# Side-chain substitutions in a minibinder for the ATP synthase epsilon chain

The starting design is a helical minibinder of 94 residues, and it has no reliably predicted way of sitting on its target, the ATP synthase epsilon chain from Clostridia. All structures and binding changes described here are computed predictions rather than experimental observations.

Target sequence: MIYVEKQSKLTIVTNDNKKVEEAVVSVVTESDEGKIEILPNHTKSIISTIPTVTTFISSDGKEKNLFTSSGIIYIDNNSIKFCCDSINWPEEIDLDRAKLAEERAKKRLSEKGNTDTERAKNALLRAKARIEIKKNI

Starting design: SSAAEEDKRKMLAGLRFALARLEAMDLDNPTAHEARRITRQLDNIVDQYGLPKELDEVVQKLARLVASVDYPSKEAQDALKKIARMIEEILAAN

In silico complex, binder last:
Amino acid sequence: MIYVEKQSKLTIVTNDNKKVEEAVVSVVTESDEGKIEILPNHTKSIISTIPTVTTFISSDGKEKNLFTSSGIIYIDNNSIKFCCDSINWPEEIDLDRAKLAEERAKKRLSEKGNTDTERAKNALLRAKARIEIKKNI
Amino acid sequence: SSAAEEDKRKMLAGLRFALARLEAMDLDNPTAHEARRITRQLDNIVDQYGLPKELDEVVQKLARLVASVDYPSKEAQDALKKIARMIEEILAAN
């Protein structure tokens, strides 16, 4: 049984100086093309992400859920660097606030003519991911 | 409640970061990238903690102006300056 090299270093950084550093055995997040799973020895990659619930399993076996906004993941030599605009642990999220953000984004998407649909779509994804992570607690 | 007070404190902390970023910009000649960064930062505050209604309305207006084919515009420049002034007023009052 191979004992060593079964983990990666996950580093998450945000524009507001939040940081997560952890040894992980898997990371599941989402690109604009669908869900992606990053395991140790993943091919060197640069991946654009959309707002989602990011799930990772620590090297000690604990599963952790984290809201991550849009960002970029750089994968190289068992290093996973995830740069995004914001993150939230489940306990940091106000469910009522997330529901209001969902309604605001839905309203923007229903407006004809002058709406920035990509920004409104991303706002909707952020709200839905925050709601989803609270439902799993 | 203490949860609402904590949200307000976090909102104010986020506004301090946004103001510092605005103060580092040349608001007479903002790039589209800089303006989009401000709107994204303030949207993240709205999502998590809320914003005063009037400030949120100017942020929404700026976002639409930056997305317009007419950018750069005097109106977008004015919206950025108004956002900076409103943040200063909010911080001074709290």

Each variant carries substitutions in the binder and is compared with the incumbent, the best design so far, from which it is made.

## 1. Arg40 to Tyr

What follows from changing Arg40 to Tyr in helix 2?

Prediction: The variant scores below the starting design. An aromatic ring replaces a flexible positive side chain, but neither design settles convincingly on the target, so contacts cannot explain the drop.

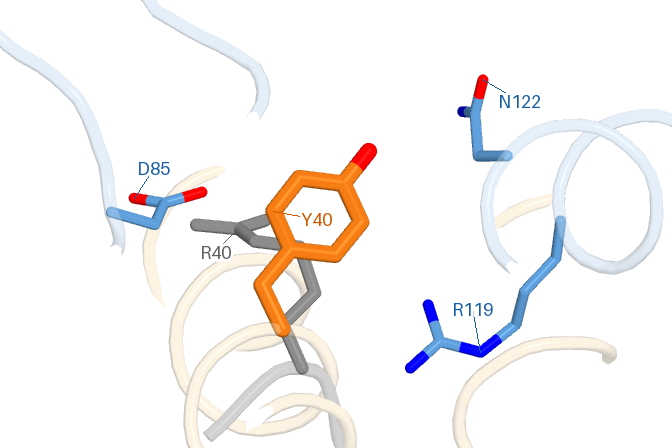
Arg40 to Tyr, with the old side chain gray, the new one orange, and target Asp85, Arg119 and Asn122 blue. Only one of the repeated predictions is pictured each time, with dashes for its possible hydrogen bonds; some don't hold up in repeat predictions, and the text doesn't count them.

## 2. Tyr49 to Leu and Gln60 to Leu

How does Tyr49 to Leu in helix 2 fare alongside Gln60 to Leu in helix 3?

Prediction: The pair ranks lower. Both substitutions remove polar groups, but the binder's placement remains uncertain and their effects cannot be separated.

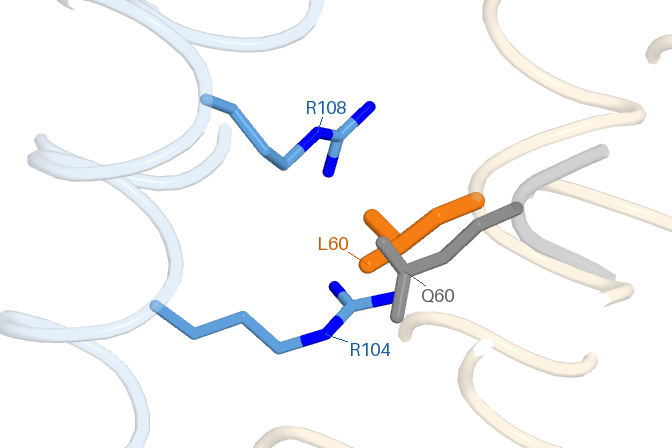
Gln60 to Leu, with target Arg104 and Arg108.

## 3. Gln48 to Leu

What does Gln48 to Leu do in helix 2?

Prediction: Predicted affinity decreases. Leucine lacks glutamine's hydrogen-bonding amide, which may matter here, although there is no dependable complex in which to check.

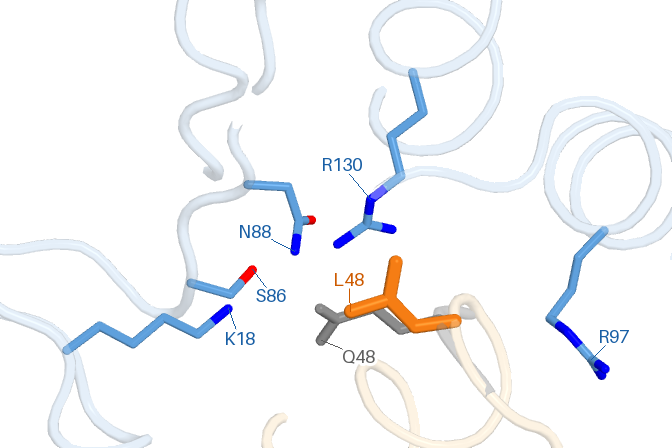
Gln48 to Leu, with target Ser86, Asn88, Arg97 and Arg130.

## 4. Gly50 to Ala and Ala63 to Arg

Where does Gly50 to Ala in a loop, combined with Ala63 to Arg in helix 3, leave the design?

Prediction: It ranks lower, and the starting design remains the incumbent. Alanine restricts the loop's backbone, while arginine adds bulk and positive charge. Either could be responsible, and the binding arrangement is still unresolved.

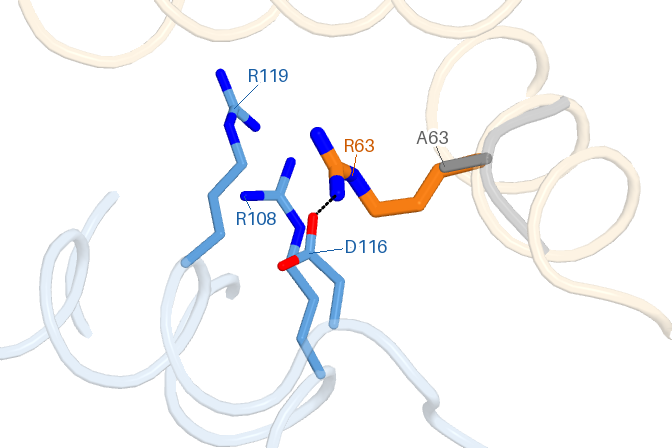
Ala63 to Arg, with the old binder overlaid on the new pose and target Arg108, Asp116 and Arg119 drawn.

## 5. Ala63 to Gly

What is the effect of Ala63 to Gly alone?

Prediction: Predicted affinity increases greatly, and this variant becomes the incumbent. The binder now takes a definite position, with Gly63 just grazing target Asp116 and Arg119. Glycine usually costs a helix some stability, so a plausible inference is that removing the methyl group lets helix 3 approach the target more closely.

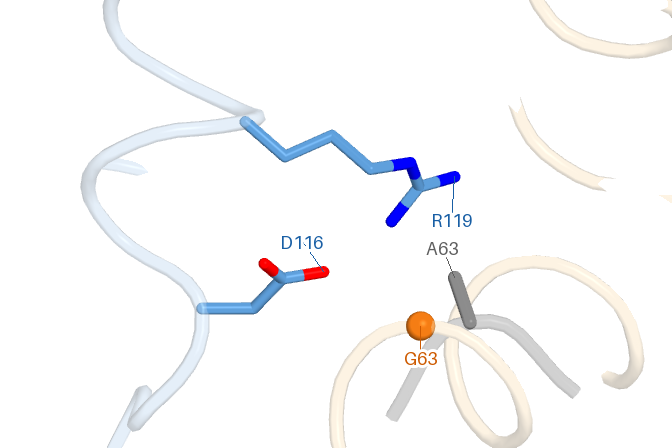
Ala63 to Gly, with target Asp116 and Arg119.

## 6. Asn44 to Asp and Val46 to Gln

How do Asn44 to Asp and Val46 to Gln, both in helix 2, affect the ranking?

Prediction: The variant ranks far higher, and both substitutions are carried forward with Gly63. Asn44 only brushes target Asp85, Ser86 and Arg126, whereas Asp44 hydrogen-bonds to that serine and forms salt bridges with target Arg126 and Arg130. A carboxylate suits this pair of positive charges. Gln46, like the valine, makes only light contact with target Arg97 and Arg104.

Elsewhere, binder Arg21 and Arg37 gain hydrogen bonds to target Asn15. Binder Asp47 comes to rest against target Ala101 and loses its salt bridge to target Arg130. This comparison alone cannot divide the credit between the substitutions.

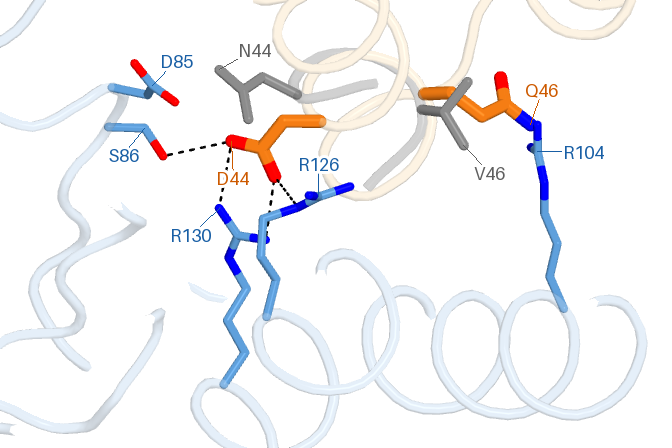
Asn44 to Asp and Val46 to Gln, with target Ser86, Arg104, Arg126 and Arg130.

## 7. Gln46 to Val

What happens on returning Gln46 to Val while keeping Asp44?

Prediction: The design scores far below the incumbent. Both side chains merely skim target Arg97 and Arg104. However, binder Phe17 loses its packing against target Asn17 and binder Arg21 its hydrogen bond to target Asn15, while binder Asp47 regains its bridge to target Arg130. Gln46 therefore matters more than its own contacts suggest, perhaps by influencing how the whole binder sits.

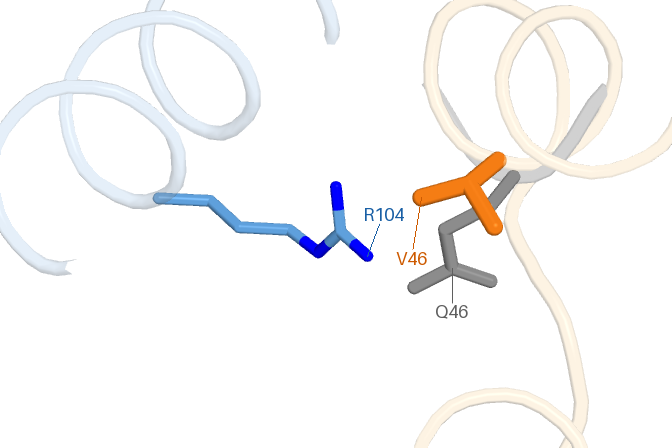
Gln46 to Val, with target Arg104.

## 8. Gln46 to Arg and Gln48 to Lys

What comes of pairing Gln46 to Arg with Gln48 to Lys in helix 2?

Prediction: Predicted affinity decreases sharply, and the binder loses its well-defined placement. In the incumbent, Gln48 hydrogen-bonds to target Asn88, makes a backbone hydrogen bond to target Arg97 and lies against target Arg130. Gln46 also borders target arginines. Two added positive charges are probably repelled here, though neither is tested alone.

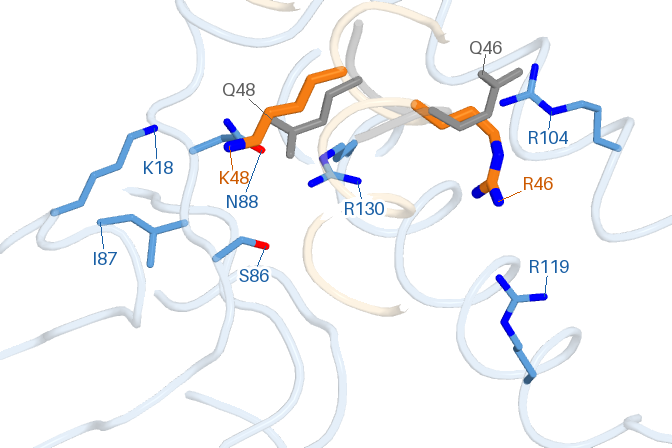
Gln46 to Arg and Gln48 to Lys, with target Asn88, Arg104, Arg119 and Arg130.

## 9. Ser68 to Asn

How does the design respond to Ser68 to Asn in a loop?

Prediction: It ranks about level with the incumbent, so Ser68 stays. The serine has no lasting contact with the target, while Asn68 hydrogen-bonds to the backbone of target Thr115. The new bond may do little more than replace bonds to water.

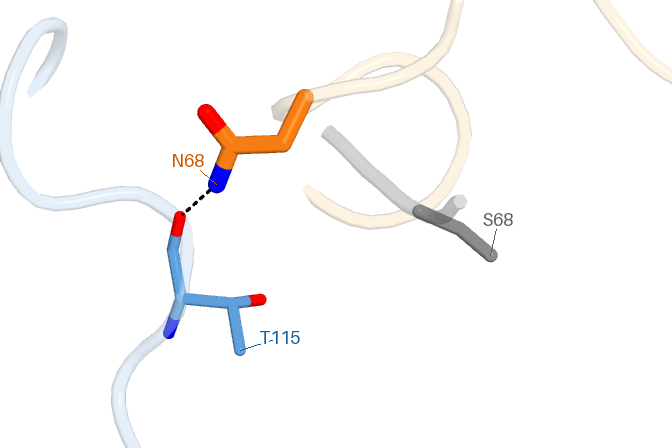
Ser68 to Asn, with the old binder overlaid on the new pose and target Thr115 drawn.

## 10. Arg40 to Leu

What does Arg40 to Leu change in helix 2?

Prediction: Predicted affinity is essentially unchanged, and Arg40 is retained. Its salt bridge with target Asp85 gives way to leucine packing against target Asn122, and binder Arg21 and Arg37 lose their hydrogen bonds to target Asn15. Either the new packing compensates or those polar contacts contribute little.

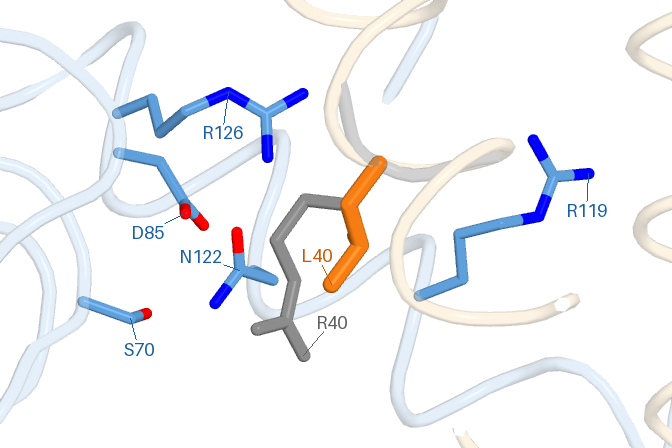
Arg40 to Leu, with target Asp85, Arg119, Asn122 and Arg126.

## 11. Phe17 to Arg

How does Phe17 to Arg in helix 1 compare with the incumbent?

Prediction: It ranks far lower. The phenyl ring rests against target Asp16 and Asn17, whereas the arginine finds no stable partner. Binder Arg21 also loses its hydrogen bond to target Asn15, and binder Tyr49 its backbone hydrogen bond to target Arg97. A flat, rigid ring seems to seat helix 1 better than a flexible charged chain.

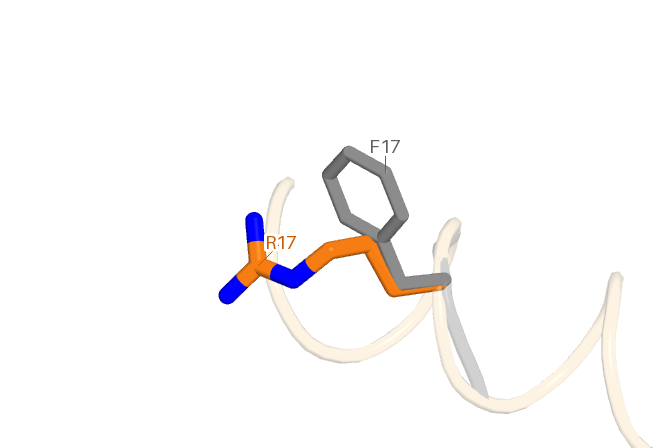
Phe17 to Arg, with the old binder overlaid on the new pose and no target residue near enough to draw.

## 12. Gln60 to Lys

What results from Gln60 to Lys in helix 3?

Prediction: There is a large decrease in predicted affinity. Gln60 hydrogen-bonds to target Arg119, whereas Lys60 puts a positive charge near target Arg108. Binder Thr39 also stops packing against target Arg119. Repulsion, together with the lost contacts, is the likely cause.

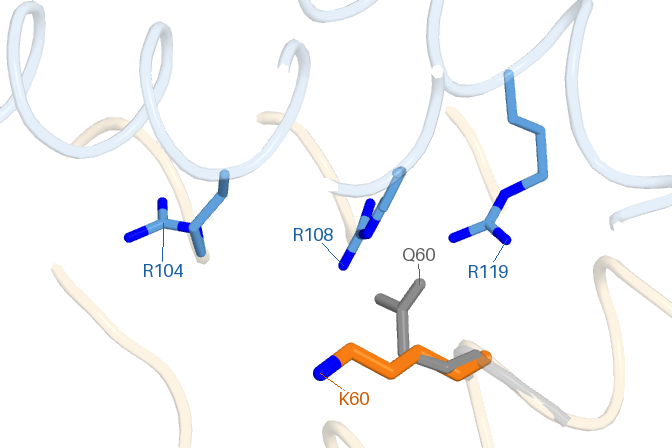
Gln60 to Lys, with target Arg104, Arg108 and Arg119.

## 13. Phe17 to Asp and Arg37 to Leu

Where does Phe17 to Asp in helix 1, together with Arg37 to Leu in helix 2, rank?

Prediction: The pair scores far below the incumbent and yields no trustworthy complex. It removes both the ring that lies against target Asp16 and Asn17 and the arginine that hydrogen-bonds to target Asn15 and bridges to target Asp85. The new aspartate might also repel target Asp16, but neither substitution can be singled out.

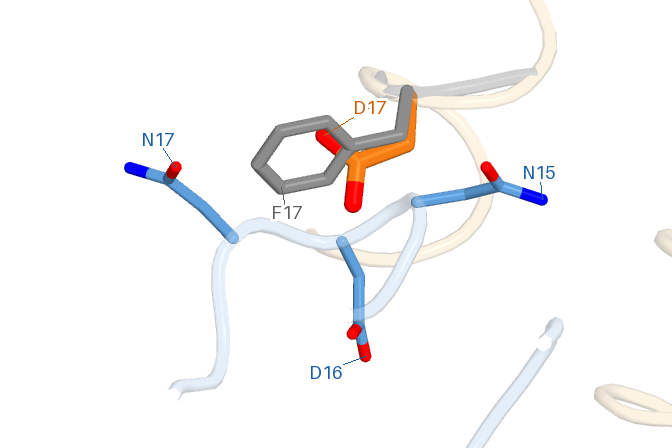
Phe17 to Asp, with the variant overlaid on the earlier design's pose and target Asn15, Asp16 and Asn17 drawn.

## 14. Arg21 to Leu

What is the consequence of Arg21 to Leu in helix 1?

Prediction: The variant ranks lower. Arg21 hydrogen-bonds to target Asn15, while leucine makes no persistent contact. Binder Phe17 also slips off target Asn17, and binder Thr39 off target Arg119. Since variant 10 loses the same hydrogen bond at no net cost, these wider changes may contribute.

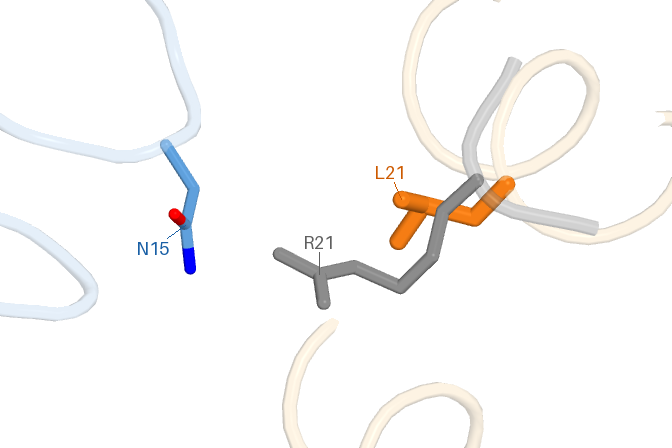
Arg21 to Leu, with target Asn15.

## 15. Gln48 to Asn

What happens when Gln48 to Asn shortens this helix 2 side chain by one carbon?

Prediction: Predicted affinity decreases steeply. Asn48 keeps the hydrogen bond to target Asn88 and the backbone bond to target Arg97, but hydrogen-bonds to target Arg130 instead of packing against it. Binder Arg21 loses its bond to target Asn15. Glutamine's reach may be important, although such similar contacts do not fully explain so large a drop.

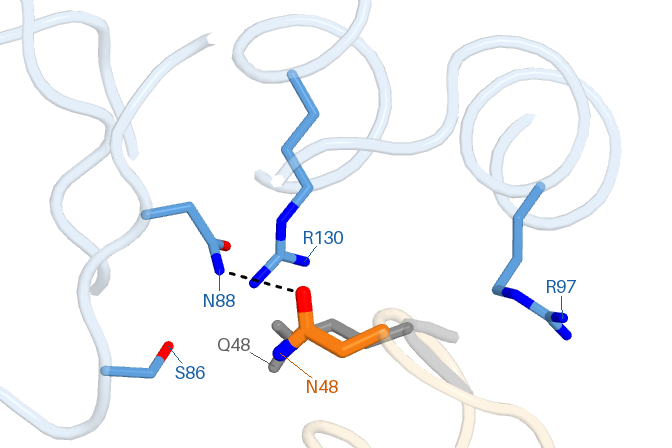
Gln48 to Asn, with target Ser86, Asn88, Arg97 and Arg130.

## 16. Gln60 to Asp

How does Gln60 to Asp fare in helix 3?

Prediction: It scores above the incumbent and takes its place. The glutamine's hydrogen bond to target Arg119 gives way to salt bridges with target Arg108 and Arg119, and binder Arg64 gains a salt bridge with target Glu111. Aspartate ranks above glutamine and glutamine above lysine, which suggests that charge governs this position.

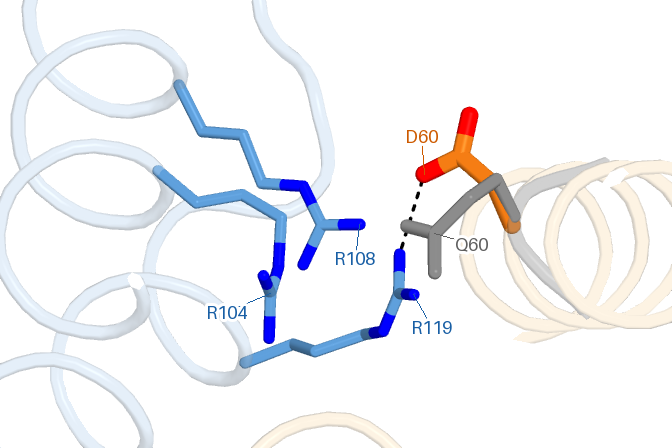
Gln60 to Asp, with target Arg104, Arg108 and Arg119.

## 17. Asp47 to Tyr

What follows from Asp47 to Tyr in helix 2?

Prediction: The variant ranks far lower, and its position on the target becomes uncertain. Asp47 fits against target Ala101 and forms salt bridges with target Arg104 and Arg126. Tyrosine removes the charge those bridges need and may be too bulky for the space.

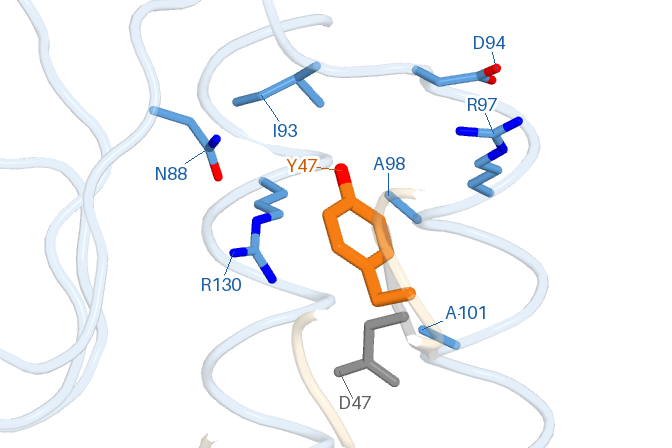
Asp47 to Tyr, with target Asn88, Arg97, Ala101 and Arg130.

## 18. Tyr49 to Glu

What does Tyr49 to Glu do in helix 2?

Prediction: The design scores below the incumbent. The backbone hydrogen bond to target Arg97 persists, and binder Asp7 no longer lies close to the like charge of target Asp94, so the contacts do not explain the decline. The ring may help support the binder's own fold.

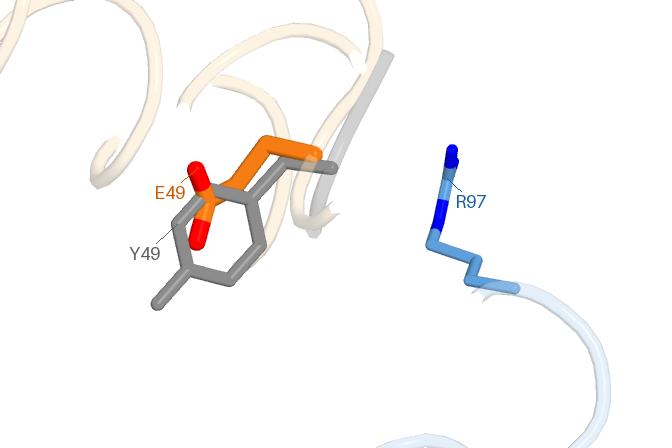
Tyr49 to Glu, with target Arg97.

## The best design and what the target favors

Variant 16 is the best overall and ranks far higher than the starting design, with a confidently predicted interface. It carries Asn44 to Asp, Val46 to Gln, Gln60 to Asp and Ala63 to Gly.

Final design: SSAAEEDKRKMLAGLRFALARLEAMDLDNPTAHEARRITRQLDDIQDQYGLPKELDEVVDKLGRLVASVDYPSKEAQDALKKIARMIEEILAAN

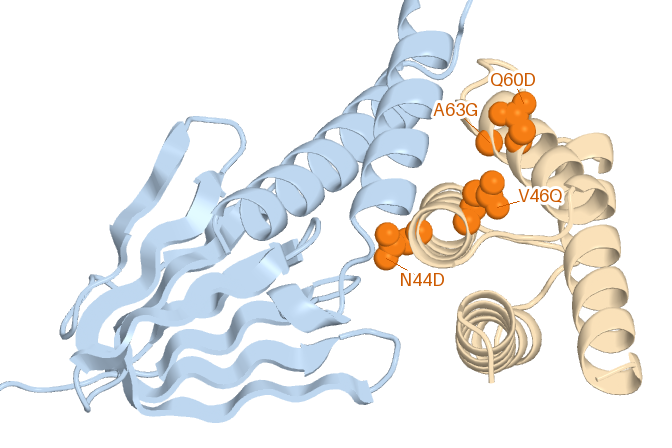
The final complex, with the target pale blue, the binder pale orange and side chains that differ from the start as orange spheres.

The predictions favor acidic side chains facing the target's arginine-rich helices. On binder helix 2, Asp43 pairs with target Arg119, Asp44 with target Arg126 and Arg130, and Asp47 with target Arg104 and Arg126. On helix 3, Asp60 bridges target Arg108 and Arg119. Single substitutions support the choices at binder positions 47 and 60, while the case for 43 and 44 rests mainly on modelled contacts.

Around these charges, the predictions favor a binder with glutamine at 46 and 48, glycine at 63 and aromatic rings at 17 and 49, along with arginine over leucine at 21. Leucine at 40 and asparagine at 68 are tolerated without benefit. They disfavor positive charge at 60 or at 46 and 48 together, valine at 46, a shorter amide at 48, a bulky neutral ring at 47, and a charged replacement for the ring at 17 or 49.